Side-chain replacements in a minibinder against TsaE

The binder covers an exposed strand, the loops beside it and parts of the neighbouring helices on its target, the tRNA threonylcarbamoyladenosine biosynthesis protein TsaE from Geobacteraceae. It is a 78-residue minibinder whose second strand pairs with that target strand, backbone to backbone. All structures and effects described here are computed, with none measured by experiment.

Target sequence: MSRVQITTGSSQETEELGACLGSLLKPGAFLALQGDLGGGKTCLTRGVVAALAPQSADHVASPTYAIMNSYPGNTPVYHFDFYRLRGDDDIAELGFEEYFHGDGVCVVEWSERLEELLPDDALTLLFEYGEDNQRRITITSSGQKSDMVLEQLSETFKKQKKL

Starting binder: MKVYFKLIFLSKSGAVSTTIVLVEAPESVDVEKLQKMSPEELHKYILDNFPEIRNDAHMQVIINEGFRAVDYEARRVR

In silico complex, binder last:
Amino acid sequence: MSRVQITTGSSQETEELGACLGSLLKPGAFLALQGDLGGGKTCLTRGVVAALAPQSADHVASPTYAIMNSYPGNTPVYHFDFYRLRGDDDIAELGFEEYFHGDGVCVVEWSERLEELLPDDALTLLFEYGEDNQRRITITSSGQKSDMVLEQLSETFKKQKKL
Amino acid sequence: MKVYFKLIFLSKSGAVSTTIVLVEAPESVDVEKLQKMSPEELHKYILDNFPEIRNDAHMQVIINEGFRAVDYEARRVR
Repeated sequence: MSRVQITTGSSQETEELGACLGSLLKPGAFLALQGDLGGGKTCLTRGVVAALAPQSADHVASPTYAIMNSYPGNTPVYHFDFYRLRGDDDIAELGFEEYFHGDGVCVVEWSERLEELLPDDALTLLFEYGEDNQRRITITSSGQKSDMVLEQLSETFKKQKKL
Repeated sequence: MKVYFKLIFLSKSGAVSTTIVLVEAPESVDVEKLQKMSPEELHKYILDNFPEIRNDAHMQVIINEGFRAVDYEARRVR
């Protein structure tokens, strides 16, 4: 389990972080988006979609009432919000578990609704406000695949931001 | 009653997008009749009868960018 903290100074930089992260993800990846900074979650998600499903990037919006929006690509992105669901039983009844281990990348808001269905290997991204309109994003990996993605992200994004 | 809608949209550029919603609908709603509509008719029915779906941020993108509904699944859930 690893942890990296990244600070971004704008929505565009958060989207660039998302694109960098998306370029490292493979089918079966699970991103849990947490925290109160809703606009940052959407910006990061747009970046991920731009990397994996570029024809859909301009159409990304958080599912504020919907439970899932999908964005097709060679690696599709499944964007969930479980706020209105009660827990594992609802998610199982609706058939969403197969997405977590399927052909695409899951980007999940309100993953706290999951208990036994939560993937063992996931990336958790906590979005917080920082100083001076900065955004602080704490990224935690929980398994071997997510550990490798986080290490690569930290190295790649540090090089880009140095410029 | 709870009704599950899976809507499949096609953009002007040919991209396919899927949206899944779960709504609380009056017991008078006849899900079997909904299942016989065309995708465009069902989408309009949903927007006319469930303002919470119409006001969904992604659904507004679907509407404003002129996506067309091309397929769907509708079913009652417990």

Each mutant is made from the running best, initially the starting binder, and compared with it.

What does V61N/V77K do, changing the binder's fourth helix and its tail?

Result: Computed binding goes down. N61 keeps valine's contact with target H59 and adds a hydrogen bond to its backbone. Where V77 only grazes the target, K77 forms a salt bridge with target D90 but approaches the positive R86. Binder L22, D56 and A57 also lose contacts, and neither replacement can be blamed alone.

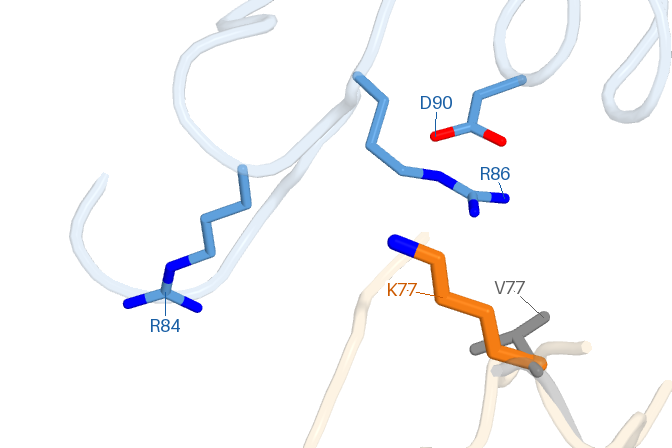
V77K near target R84, R86 and D90, with the old binder laid onto the new pose, the old side chain gray, the new orange and target residues blue. Throughout, dashed lines are the polar contacts of just the one model drawn; the description keeps to bonds found in a majority of the models.

How does I8V/F67G fare, shortening side chains in the first strand and a loop?

Result: Computed binding is about the same. Position 8 has no steady target contact either way, while glycine gives up the phenylalanine's packing against target H59. That contact may be dispensable, or offset by shifts along the binder's second strand.

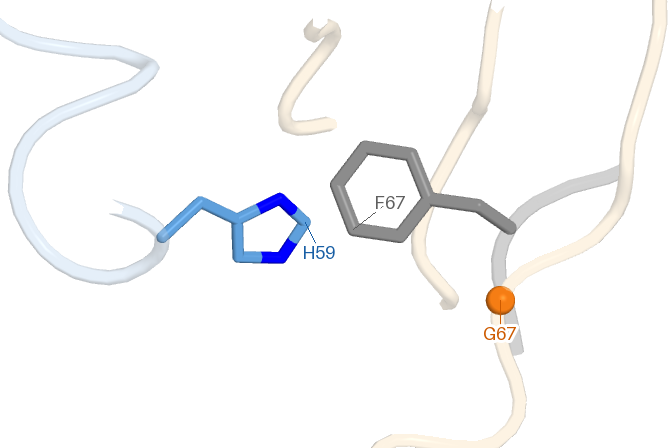
F67G beside target H59.

What happens when L22Y puts an aromatic ring on the pairing strand?

Result: The replacement is predicted to impair binding. Leucine rests against target I67 and L94, while its backbone hydrogen-bonds to Y65 and R84. Tyrosine touches target L85 and L94 but loses I67 and those bonds, suggesting that its bulk disturbs the strand's fit.

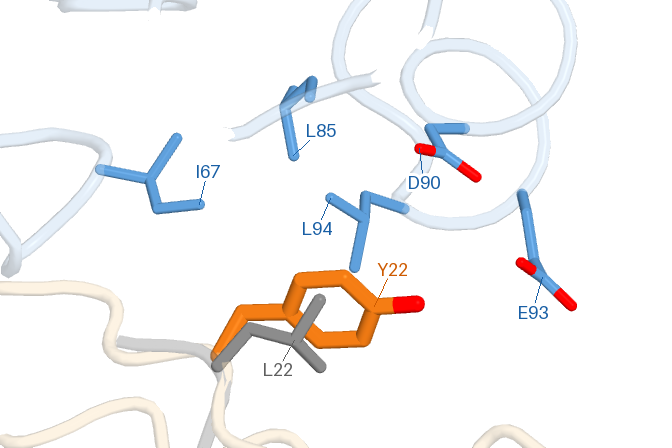
L22Y among target I67, L85, D90, E93 and L94.

What about D56H, in the loop before the fourth helix?

Result: Computed binding falls sharply. Aspartate hydrogen-bonds to the backbone of target T64, Y65 and A66 and lies against Y65. Histidine keeps a bond to T64 but shifts toward target S62 and P63. A compact carboxylate accepts bonds from backbone NH groups well, and the ring probably cannot reproduce that arrangement.

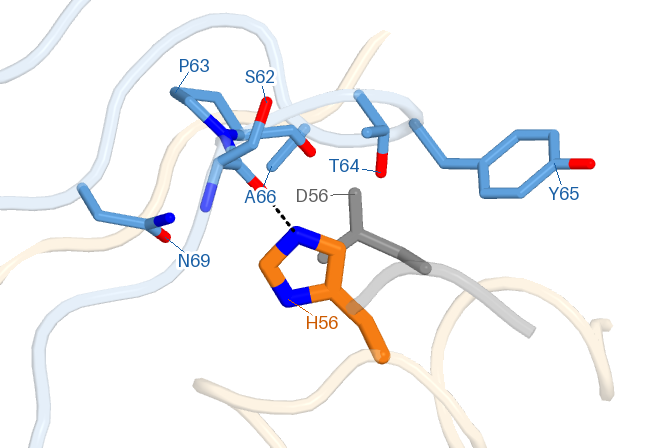
D56H with target S62, P63, T64, Y65, A66 and N69.

What does V61I change by adding one carbon in the fourth helix?

Result: Computed binding goes up, and this mutant becomes the running best. Both side chains lie against target H59, which the larger isoleucine plausibly covers more fully. Binder V23 also gains contact with target Y65.

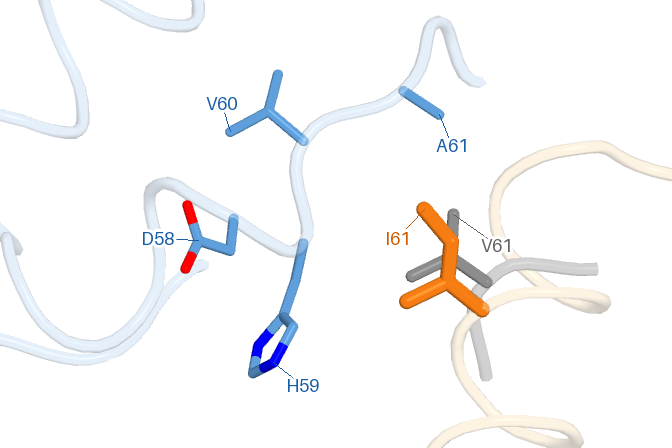
V61I beside target D58, H59, V60 and A61.

How does T18S/I61R compare, altering the pairing strand and the fourth helix?

Result: The pair is predicted to impair binding severely. Serine keeps the backbone pairing with target S70 but, lacking threonine's methyl group, no longer meets M68. Arginine still touches target H59 and bonds to the D58 backbone, yet brings its charge near target R46. Lost packing and repulsion could both contribute.

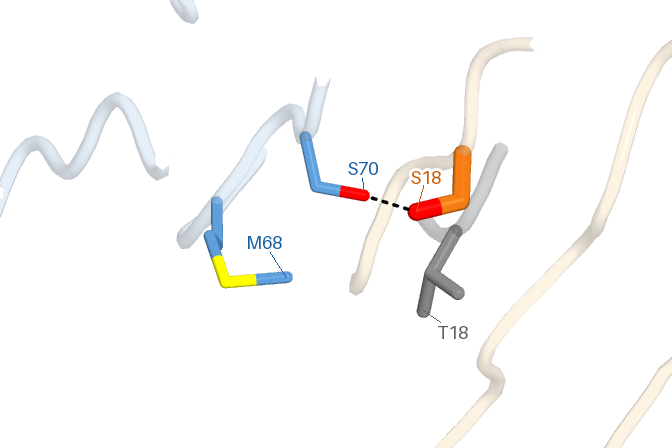
T18S with target M68 and S70.

What follows from Y4F/D56P, in the first strand and the loop before the fourth helix?

Result: There is a large drop in computed binding. Phenylalanine touches target L94 as tyrosine does, whereas proline loses the aspartate's bonds to the backbone of target Y65 and A66 and has no steady contact. Together with D56H, this points to the missing aspartate, although Y4F is not tested alone.

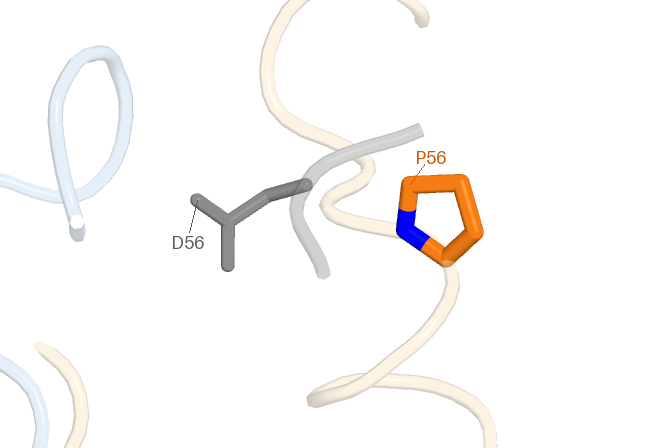
D56P, with the old binder laid onto the new pose and no target residue near enough to draw.

What if Y4E places an acid on the first strand?

Result: Computed binding goes down. Glutamate still reaches target L94, but a charged group is probably a poorer neighbour for leucine than an aromatic ring is. Elsewhere, binder L22 and V23 lose contacts with target Y65.

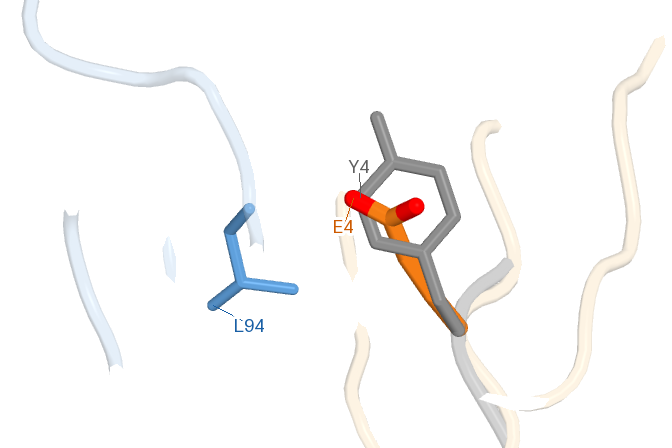
Y4E next to target L94.

What does H58N do, exchanging a ring for an amide in the fourth helix?

Result: Predicted binding barely moves. Both residues touch and hydrogen-bond to target N69. Asparagine trades packing against target Y71 for hydrogen bonds to Y71 and the H59 backbone, apparently an even exchange. The running best keeps histidine.

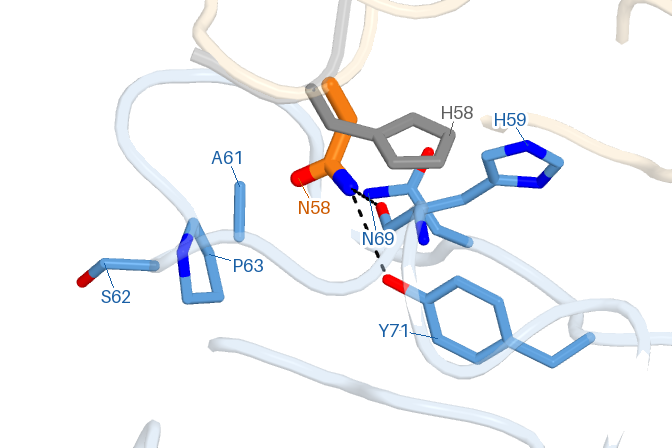
H58N among target H59, A61, S62, P63, N69 and Y71.

How does V21Y/A57N fare, enlarging residues in the pairing strand and the fourth helix?

Result: This mutant is predicted to improve binding, and both replacements are carried forward. Tyrosine keeps valine's contact with target A66 and adds Y65. Alanine only brushes target A61, whereas asparagine bonds to the S62 backbone, lies against T64 and bonds to it through its own backbone. Either replacement, or both, may supply the gain.

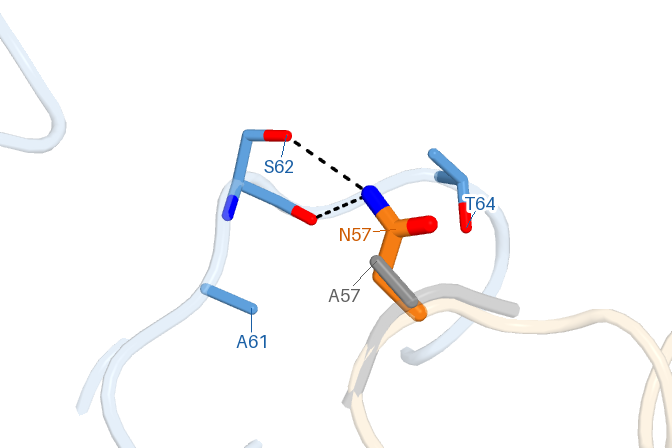
A57N with target A61, S62 and T64.

What happens when I61K puts lysine in the fourth helix?

Result: Computed binding drops steeply. Lysine retains the contact with target H59 and adds A61, so the contacts alone do not explain the loss. Since the mutants with asparagine or arginine here also fare worse, a preference for a nonpolar side chain is a reasonable inference.

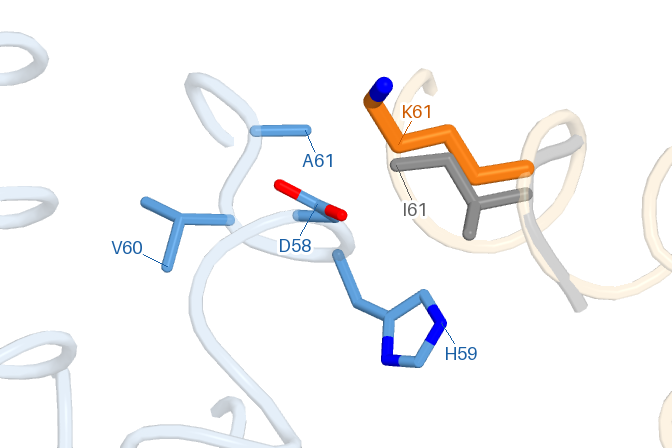
I61K beside target D58, H59, V60 and A61.

And A15L, near the beginning of the pairing strand?

Result: Computed binding rises, and L15 joins the running best. Alanine scarcely reaches target Q55 and P72, while leucine settles against both, probably burying more surface. Binder S17 also gains contact with target P72, and binder R75 forms a salt bridge with target E93.

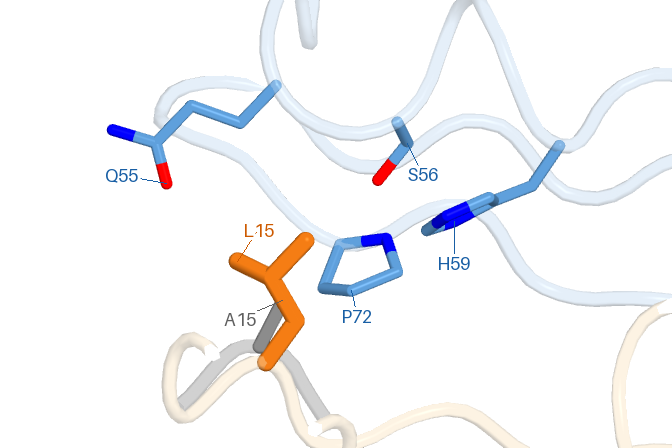
A15L with target Q55, S56, H59 and P72.

What does R75K do, exchanging one positive side chain for another in the third strand?

Result: Computed binding is essentially unchanged, and arginine stays. Lysine loses both the salt bridge to target E93 and the hydrogen bond to its backbone. These interactions seem to add little, perhaps because water competes for them.

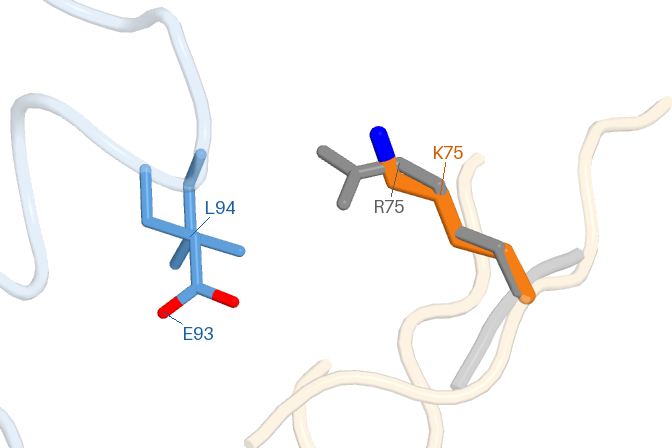
R75K near target E93 and L94.

What about R78V, at the binder's C terminus?

Result: Predicted binding holds level, and the replacement is not kept. Arginine only skims target R86 and valine has no steady contact, consistent with a position on the margin of the interface.

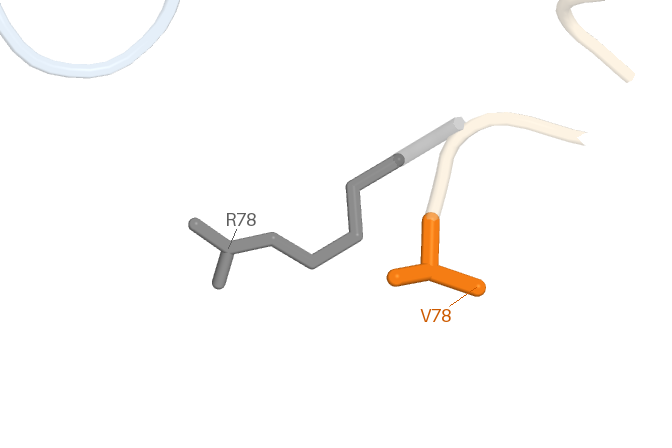
R78V, with no target residue close enough to draw.

How does S17K/E52W compare, with larger residues in the pairing strand and the third helix?

Result: Together they are predicted to impair binding. Lysine exchanges serine's contact with target P72 for a bond to the S70 backbone, and tryptophan lies against target Y65 as glutamate does. Despite gains elsewhere, binder I53 loses target Y65, and binder L22 loses its bonds to target Y65 and R84. Crowding is possible, but the two effects cannot be separated.

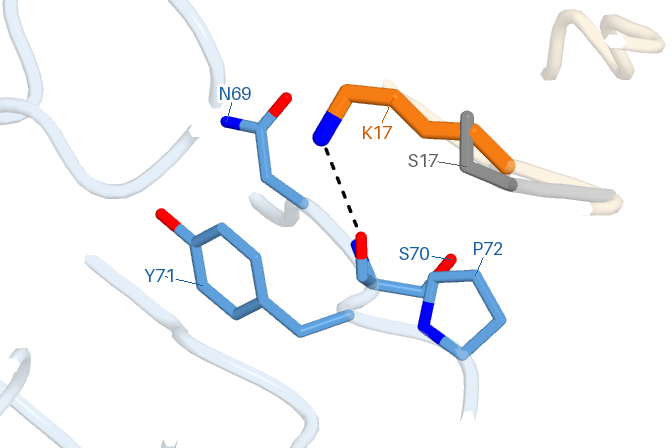
S17K alongside target N69, S70, Y71 and P72.

What comes of I20L/H58N, in the pairing strand and the fourth helix?

Result: Computed binding goes down. Leucine preserves the backbone pairing with target I67 and M68 and the packing against M68 and F96. Asparagine bonds to target N69 but loses H59 and Y71, and binder R75 loses its salt bridge. H58N is neutral in an earlier background, so leucine's different branching may matter, though its contacts do not show why.

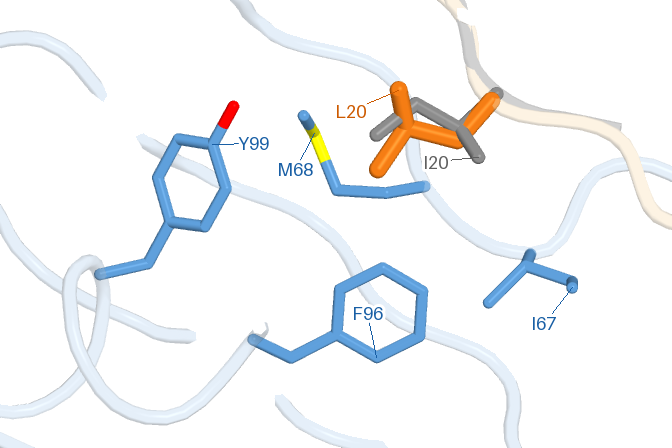
I20L among target I67, M68, F96 and Y99.

The best design overall carries A15L/V21Y/A57N/V61I. Its computed binding is far better than that of the start, and its interface is predicted with confidence.

Its sequence: MKVYFKLIFLSKSGLVSTTIYLVEAPESVDVEKLQKMSPEELHKYILDNFPEIRNDNHMQIIINEGFRAVDYEARRVR

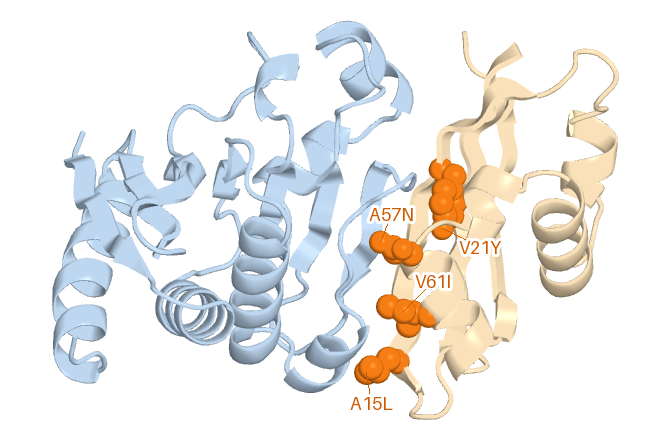
The whole final complex, with the target pale blue, the binder pale orange and side chains that differ from the start as orange spheres.

What, then, does this target want from a binder? The predictions favor a strand paired with target I67, M68 and S70, with binder T18 and I20 covering target M68 and F96, and leucine rather than tyrosine at binder position 22. They favor aspartate at 56 to hold the backbone of the target loop around Y65, isoleucine at 61 against target H59, leucine at 15 against target Q55 and P72, and tyrosine over glutamate at 4 beside target L94. Binder Y21 and N57, supported only as a pair, extend the contact with that loop.

The predictions tolerate the replacements tried at binder positions 8, 67, 75 and 78, and H58N on its own. They weigh most heavily against giving up the aspartate at 56 or placing a long, positively charged side chain at 61.